Q: The target is the DUF4156 domain-containing protein from Polaromonas, or possibly one domain of it: MAGLAALLSACVAPGSQLESPPQTVQLDGHAYRVEQITASTWSAQAPRHLPDGPQKKANLVRAIEKASSCKVTDSSYGAGGVALNAQVDCGSRLKN

The starting minibinder is: MEKLRKILRKYIENSEEFKAYQEAYKKARRAKDYDFMRIIKKSLKRDLSRFFKENGLEVSEDSPEMKELMKEIMKGYLESDN

Modelled complex:
């Protein structure tokens, strides 16, 4: 017997500000939040309890590369050291 | 320069990307995040150079023309508080 599809109202995004929804990338058992700012500019945050250091920075870069499918070509921590901001290049494939 | 500005206007008119750059730049300035401001400028410059090339103009990222345009864009970003 044929069933009919349920009626659902479409939700319209407010559209007041261009802001990509945050993505979550799992690395080393931790959830990294990644946000696209422009096509080639991204930001990532690690869980607050993780210690500062090169491993956390490397995972922030990897999170951005995974979310964007692009290679990070420049990065810096933002004010306060909370987020890593990055430029990506989507014309290059990721390399090991 | 007049031809470059005409093409720039074409980029701006249909670019949610340009608006995203403006918002990010203004937020970075409020936070005094000078490194992010630099990354934003670097990224926009690369995008513009590509757009100019697609429109038949070779304007390198390091050219005096690009420097002039970037100064005008960044000034406009900071003066336009809409």
């Amino acid at each position: 017997m044929a069933g009919l599809a349920a009626l659902l109202s479409a939700c319209v995004a407010p559209g007041s500000q261009l802001e990509s929804p945050p993505q979550t990338v799992q690395l080393d058992g931790h959830a990294y939040r990644v946000e696209q700012i422009t096509a080639s500019t991204w930001s990532a945050q690690a869980p607050r309890h993780l210690p500062d250091g090169p491993q956390k920075k490397a995972n922030l870069v990897r999170a951005i590369e995974k979310a964007s499918s692009c290679k990070v070509t420049d990065s810096s921590y933002g004010a306060g050291g909370v987020a890593l901001n990055a430029q990506v290049d989507c014309g290059s494939r990721l390399k090991n | 320069m007049e031809k470059l500005r005409k093409i720039l206007r074409k980029y701006i008119e249909n670019s949610e990307e340009f608006k995203a750059y403006q918002e990010a730049y203004k937020k970075a300035r409020r936070a005094k995040d000078y490194d992010f401001m630099r990354i934003i400028k670097k990224s926009l410059k690369r995008d513009l150079s590509r757009f100019f090339k697609e429109n038949g103009l070779e304007v390198s990222e390091d050219s005096p023309e690009m420097k002039e345009l970037m100064k005008e864009i960044m000034k406009g970003y900071l003066e336009s508080d809409n």

A: All structures and binding effects discussed here are computed predictions, not measurements.

Q: What does P64->K do to the binder?

A: Predicted binding is essentially unchanged. Position 64 lies in helix 4, where neither proline nor lysine keeps any steady contact with the target. The starting design remains the incumbent.

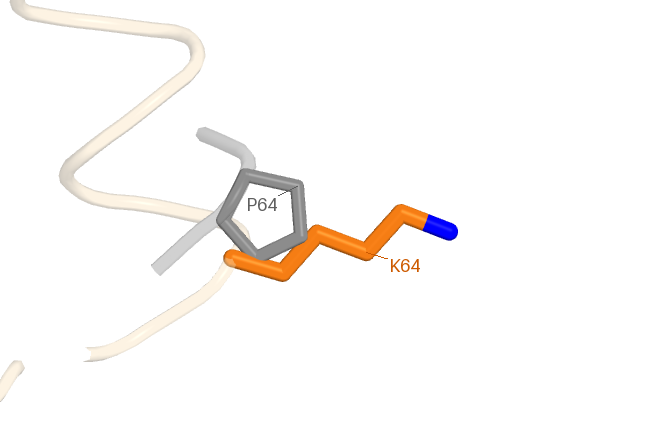
P64->K, with no target residue near enough to draw; close-ups show old side chains in gray, new ones in orange and target residues in blue. Only one of the repeated predictions is pictured each time, with dashes for its possible hydrogen bonds; the text goes by what most predictions agree on, which may be fewer bonds.

Q: What about D35->I, I39->H, K42->Y and R46->V, all in helix 3?

A: Predicted binding is sharply reduced, and the model cannot place the variant reliably. In the incumbent, D35 rests against target S76, and I39 against target D74, S75 and Q87. K42 forms a salt bridge with target D74, while R46 leans on Q87 and hydrogen-bonds to the backbone of V88. Tyrosine lacks the charge for that bridge and valine cannot make that hydrogen bond, though no single mutation can be blamed.

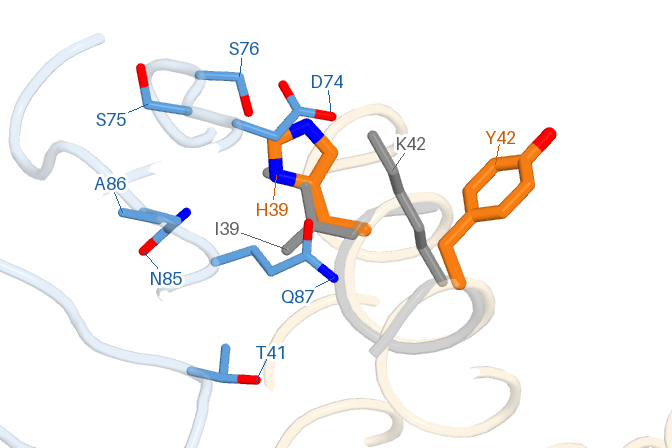
I39->H and K42->Y, overlaid on the incumbent's pose near target D74, S75 and Q87.

Q: And E17->V, E23->A, R46->H and D47->P?

A: The calculation strongly disfavors them, finding no dependable complex. E17, in helix 2, lies against target T38 and A39 and hydrogen-bonds to the A39 backbone, which a valine side chain cannot do. Histidine has less reach than R46. E23 has no lasting contact and D47 only grazes target S40, but proline there could distort helix 3.

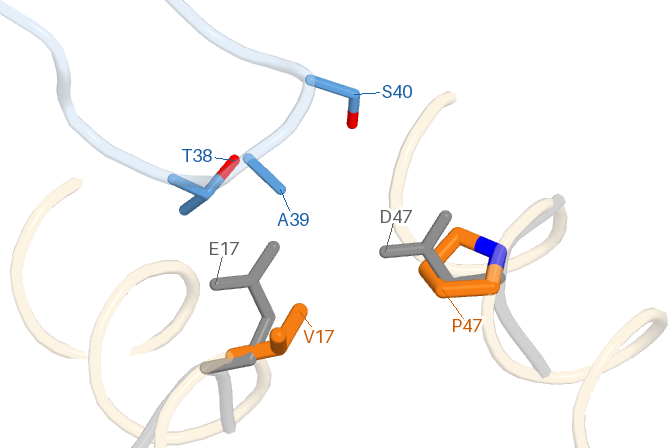
E17->V and D47->P, overlaid on the incumbent's pose beside target T38, A39 and S40.

Q: How do E16->D, E17->K, A20->V and D33->F fare?

A: By the model, this variant is far less likely to bind, and its placement is uncertain. Binder loop residue D33 normally sits against target G78 and hydrogen-bonds to the backbone of A79, a bond unavailable to a phenyl ring. The charge at 17 is also reversed. E16 has no steady contact and A20 just brushes target I37 and T38.

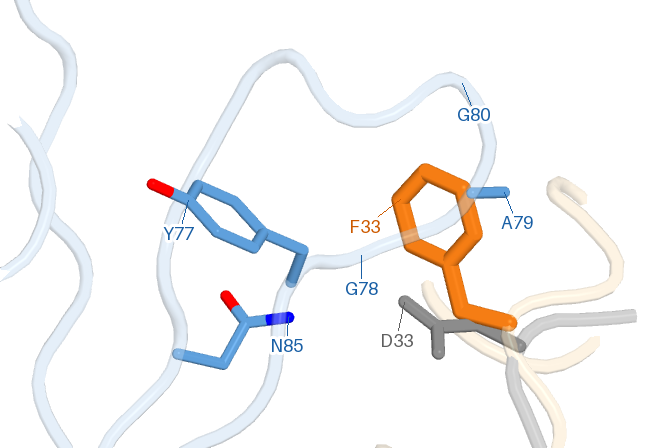
D33->F, overlaid on the incumbent's pose near target Y77, G78 and A79.

Q: What follows from A24->S, I39->Y, K42->A and R46->A?

A: Predicted binding is greatly reduced, with no trustworthy arrangement of the chains. The alanines remove the side chains that reach target D74 and the V88 backbone, and tyrosine may crowd the strand surface that I39 covers. A24, in helix 2, only skims target I37.

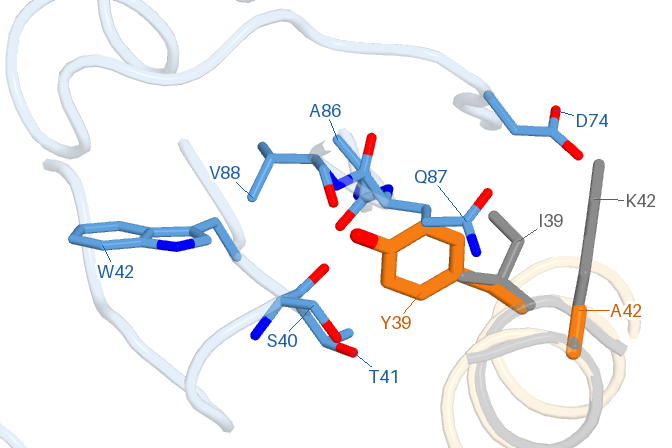
I39->Y and K42->A, overlaid on the incumbent's pose by target D74, A86 and Q87.

Q: What happens with A20->H and S43->L?

A: The pair is heavily disfavored by the calculation, which settles on no clear binding mode. S43, in helix 3, hydrogen-bonds to target T41 and Q87, and leucine replaces its hydroxyl with nonpolar bulk. Histidine also needs more room than A20 beside target I37 and T38. Either could be responsible.

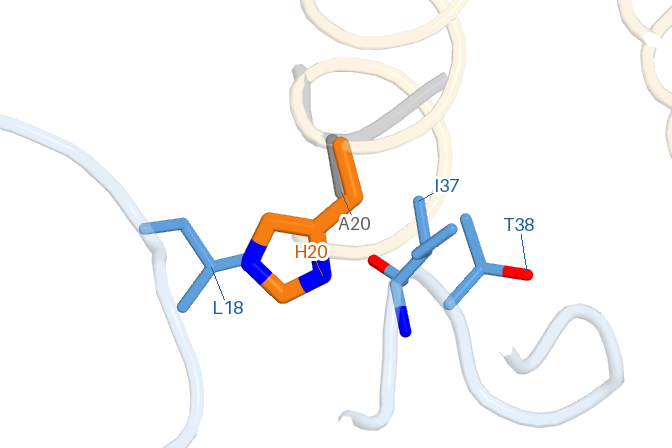
A20->H, overlaid on the incumbent's pose near target L18, I37 and T38.

Q: And Y21->H, A24->I, S43->D and R46->F?

A: Predicted binding is much reduced, and the docking becomes unreliable. Y21, in helix 2, lies on target T38 and hydrogen-bonds to S40, which the shorter histidine may not reach. Aspartate puts a charge where S43 meets target T41 and Q87, phenylalanine cannot copy the hydrogen bond of R46, and isoleucine adds bulk near target I37.

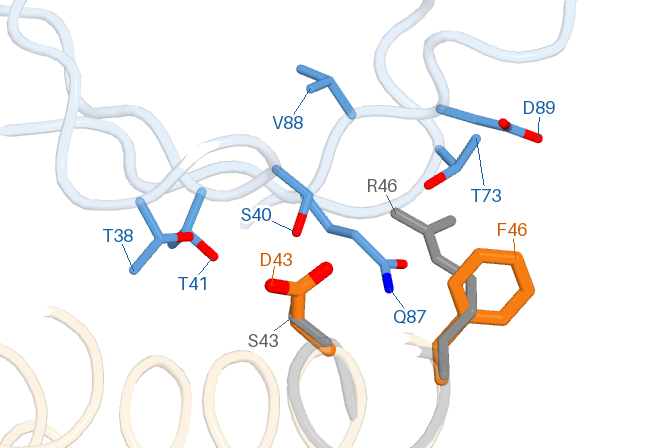
S43->D and R46->F, overlaid on the incumbent's pose by target T41, Q87 and V88.

Q: What about E17->L, D33->Q, F36->M and S43->A?

A: The model rates this variant much less likely to bind and gives it no secure position. F36, in helix 3, covers target I37, T41 and N85, and flexible methionine may substitute poorly for its flat ring. The side chains at 17 and 43 lose their hydrogen-bonding groups, while the one at 33 grows longer and loses its charge.

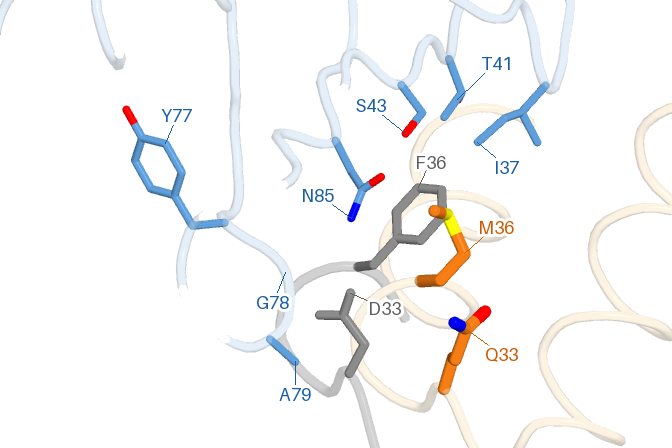
F36->M and D33->Q with target I37, T41, G78, A79 and N85.

Q: What does R46->Y do alone?

A: Predicted binding is improved, and this variant becomes the incumbent. Where arginine meets target Q87 and the V88 backbone, tyrosine lies against S40 and D89 and hydrogen-bonds to D89 and the C90 backbone. Its neighbors gain too: binder K42 now also presses against target D74, and binder S43 adds backbone-mediated hydrogen bonds with target S40. A rigid ring tipped with a hydroxyl seems to suit this polar edge, offering both packing and hydrogen bonding.

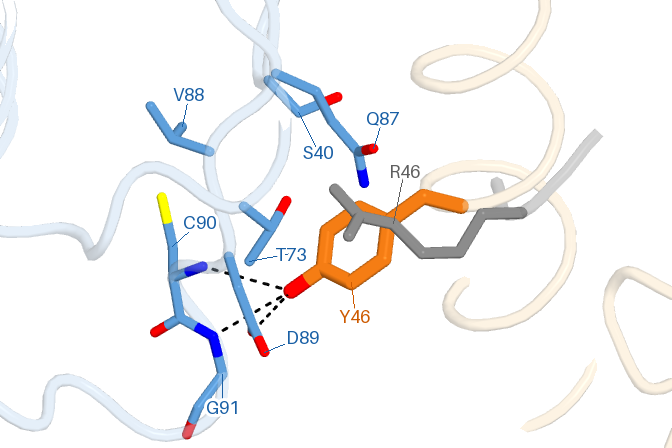
R46->Y with target S40, Q87, V88, D89 and C90.

Q: From there, what about D33->P and Y46->W?

A: Predicted binding is reduced by a wide margin. Proline gives up the contacts of D33 with target G78 and A79, including the backbone hydrogen bond. Tryptophan still touches target D89, but loses S40 and the hydrogen bonds to D89 and C90. An aromatic ring alone does not reproduce tyrosine's interactions, although the loss at 33 may matter as much.

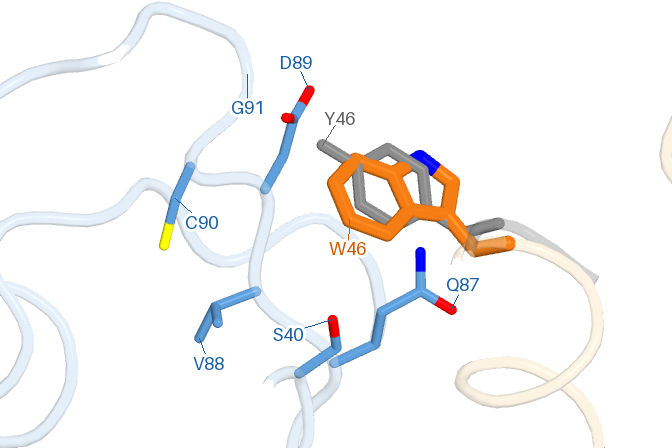
Y46->W with target S40, D89 and C90.

Q: How about Y21->H with I39->E?

A: The calculation strongly disfavors this pair and cannot orient it with confidence. In the incumbent, Y21 hydrogen-bonds to target T38 and S40, and I39 nestles against target D74, S75, A86 and Q87. Glutamate would put a negative charge beside D74, a plausible penalty, but the shortened side chain at 21 could also contribute.

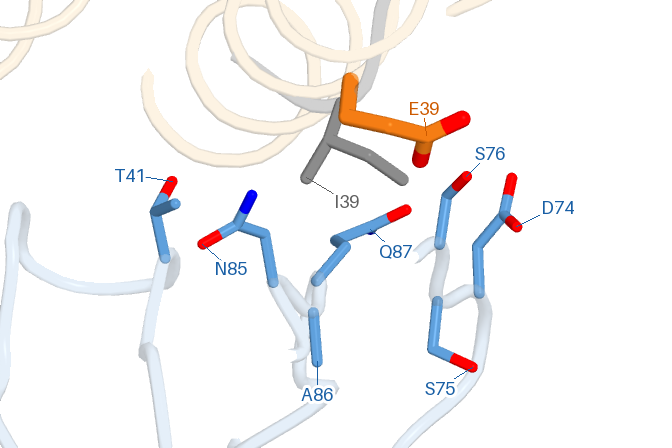
I39->E, overlaid on the incumbent's pose by target D74, S75, A86 and Q87.

Q: And D33->I with S43->Y?

A: Binding is far less likely, by the model, and no convincing complex emerges. S43 fits closely against target S40 and hydrogen-bonds to both it and T41. Tyrosine keeps a hydroxyl but probably holds it too far out. Isoleucine, meanwhile, cannot make the bond from D33 to the target A79 backbone.

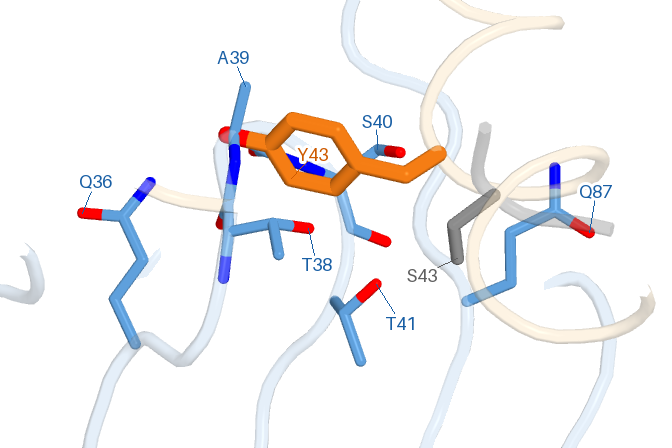
S43->Y, overlaid on the incumbent's pose near target S40, T41 and Q87.

Q: What do E17->Q and K19->L do?

A: They are favored by the calculation, and both carry forward in the new incumbent. Glutamine keeps glutamate's contacts with target T38 and A39, including the backbone hydrogen bond, so these need no negative charge. Position 19, in helix 2, stays clear of the target. Binder Y21 and S43 each actually lose a hydrogen bond to target S40, so the contacts do not explain the gain.

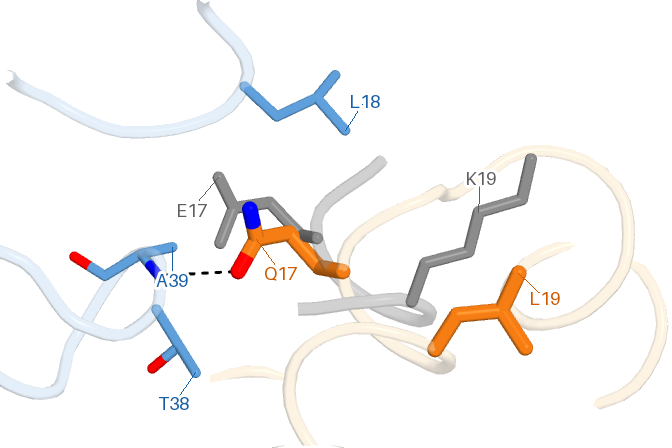
E17->Q and K19->L with target L18, T38 and A39.

Q: What about Y11->F and Y46->Q?

A: Predicted binding is reduced. Position 11, in helix 1, has no steady target contact with either ring. Glutamine at 46 hydrogen-bonds to target S40, Q87 and the V88 backbone, but loses tyrosine's packing and its bonds to D89 and C90. That exchange is the likelier cause, although an internal effect of F11 cannot be excluded.

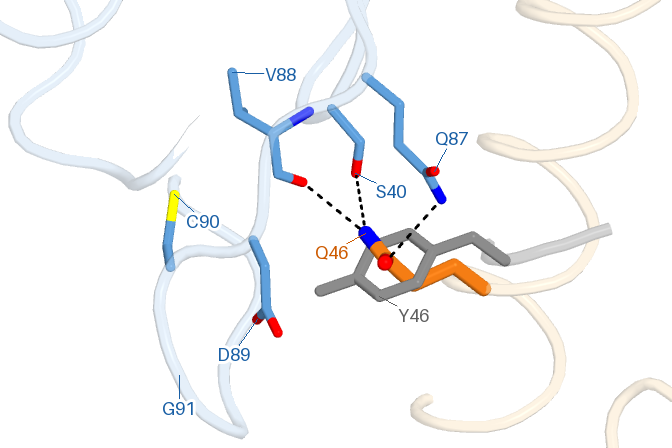
Y46->Q with target S40, Q87, V88, D89 and C90.

Q: How do Y21->S, A24->L, S43->Q and R50->P fare?

A: The variant is strongly disfavored by the calculation, with its position left unresolved. Serine removes the ring that Y21 lays on target T38, leucine adds bulk near target I37, and glutamine may overfill the space by target S40 and T41. R50 has no steady contact here, but proline could disrupt helix 3.

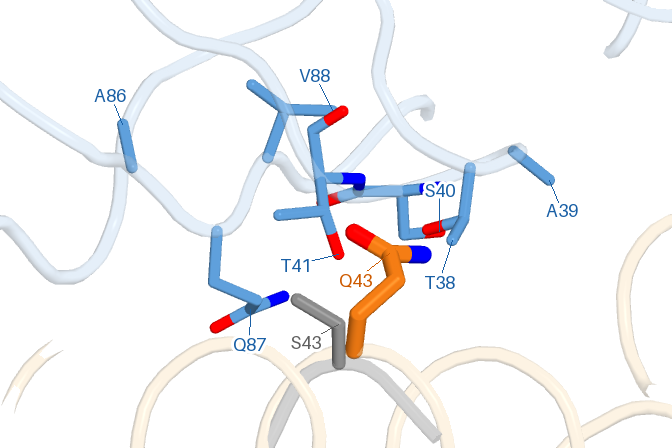
S43->Q, overlaid on the incumbent's pose near target S40, T41 and Q87.

Q: And Q17->E, D33->E, S43->D and Y46->R?

A: Predicted binding is steeply reduced, leaving no reliable picture of the complex. E17 and R46 are both compatible with the starting interface, which casts suspicion on the lengthened side chain at 33, facing target A79, and the new charge at 43, facing target S40 and T41. Giving up tyrosine's bonds to target D89 and C90 probably adds to the cost.

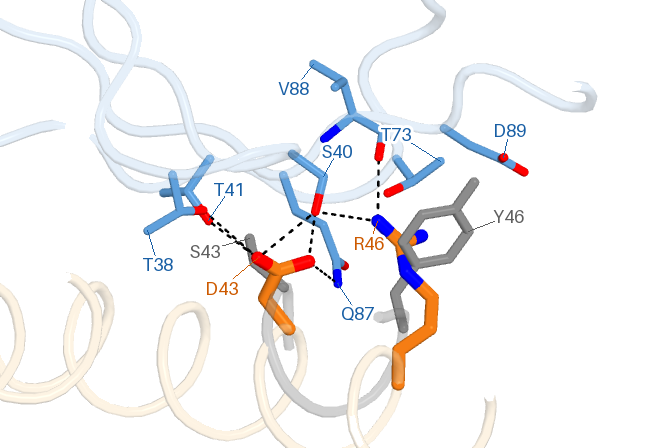
Y46->R and S43->D with target S40, T41, V88 and D89.

Q: What comes of Q17->Y, I40->T, S43->P and D47->H?

A: The model finds binding much less likely and offers no firm placement. Proline removes the S43 hydroxyl and may kink helix 3. The mutations also replace Q17, which bonds to the target A39 backbone, and D47, which now hydrogen-bonds to target S40. I40 has no steady target contact to lose.

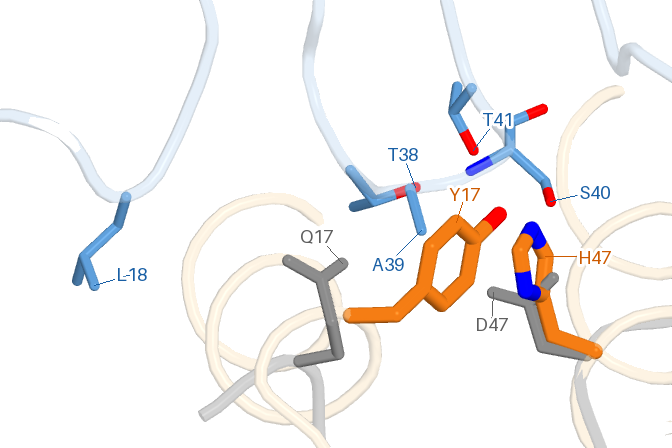
Q17->Y and D47->H, overlaid on the incumbent's pose by target T38, A39 and S40.

Q: What about E16->P, Q17->E, I40->L and S80->G?

A: Predicted binding is improved, and all four pass into the incumbent. L40, in helix 3, reaches target T41, which isoleucine does not. Binder A20 settles against target T38, and binder Y21 and S43 regain their hydrogen bonds to target S40. Meanwhile P16 drops glutamate's contact with target L18, and E17 only grazes target A39 and N96, so its former backbone bond appears dispensable. Loop position 80 stays away from the target. Closer seating around T38 to T41 may explain the gain, but no one mutation can take credit.

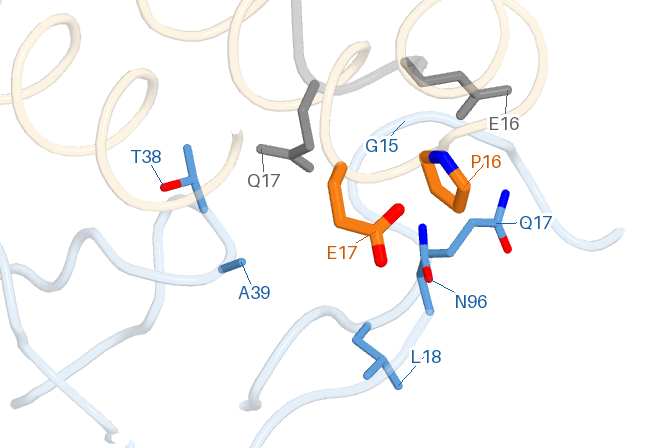
Q17->E and E16->P with target L18, T38, A39 and N96.

Q: And P16->A?

A: Predicted binding is about the same, so the incumbent stays. Neither residue holds a contact with the target, suggesting that the previous gain does not require proline itself.

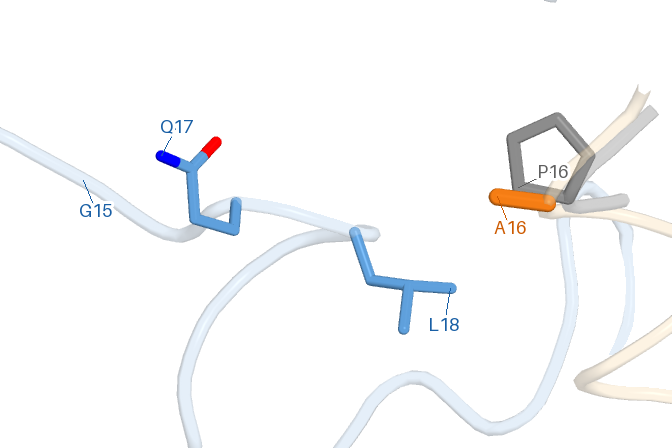
P16->A with target G15, Q17 and L18.

Q: Which design is best overall?

A: The incumbent with E16->P, K19->L, I40->L, R46->Y and S80->G, with position 17 back at glutamate. Its predicted binding is greatly improved over the start, and the model is confident in its interface. Its sequence is: MEKLRKILRKYIENSPEFLAYQEAYKKARRAKDYDFMRILKKSLKYDLSRFFKENGLEVSEDSPEMKELMKEIMKGYLEGDN

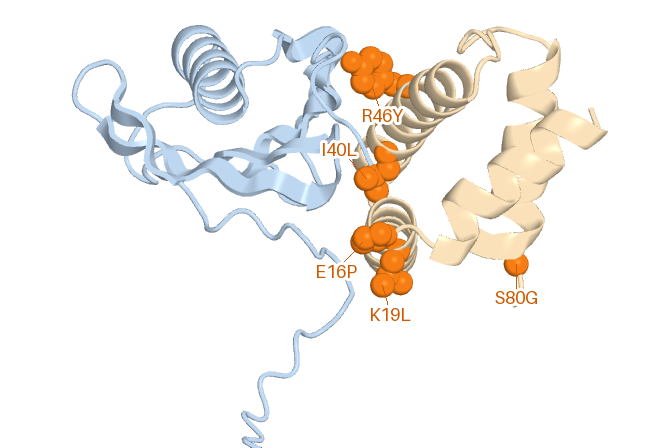
The final complex, with the target in pale blue, the binder in pale orange and side chains that differ from the start as orange spheres.

Q: What does this target want from a binder?

A: The predictions favor a helix 3 that lies across the target's strands, supported by helix 2 and the loop between them. The clearest preference is tyrosine at 46, packing on target S40 and D89 while hydrogen-bonding to D89 and the C90 backbone. It is the only improvement isolated by a single mutation.

Around target T38 to T41, the favored arrangement has a small serine at 43 bonding to S40 and T41, aspartate at 47 bonding to S40, tyrosine at 21 bonding to T38 and S40, and alanine at 20 against T38. Nonpolar binder residues supply packing: F36 on target N85, I39 on D74, S75 and A86, and L40 on T41. Positive R38 and K42 form salt bridges with target D74. At the margins, binder D33 holds the target A79 backbone, and binder R50 rests on target L94.

The predictions argue against replacing S43, D33, Y21 or I39, removing the charge at 42, or putting proline within helix 3. These warnings come from combined mutations, so each is less certain individually. Positions 16 and 64, which make no steady target contact in the best design, tolerate the single substitutions tried.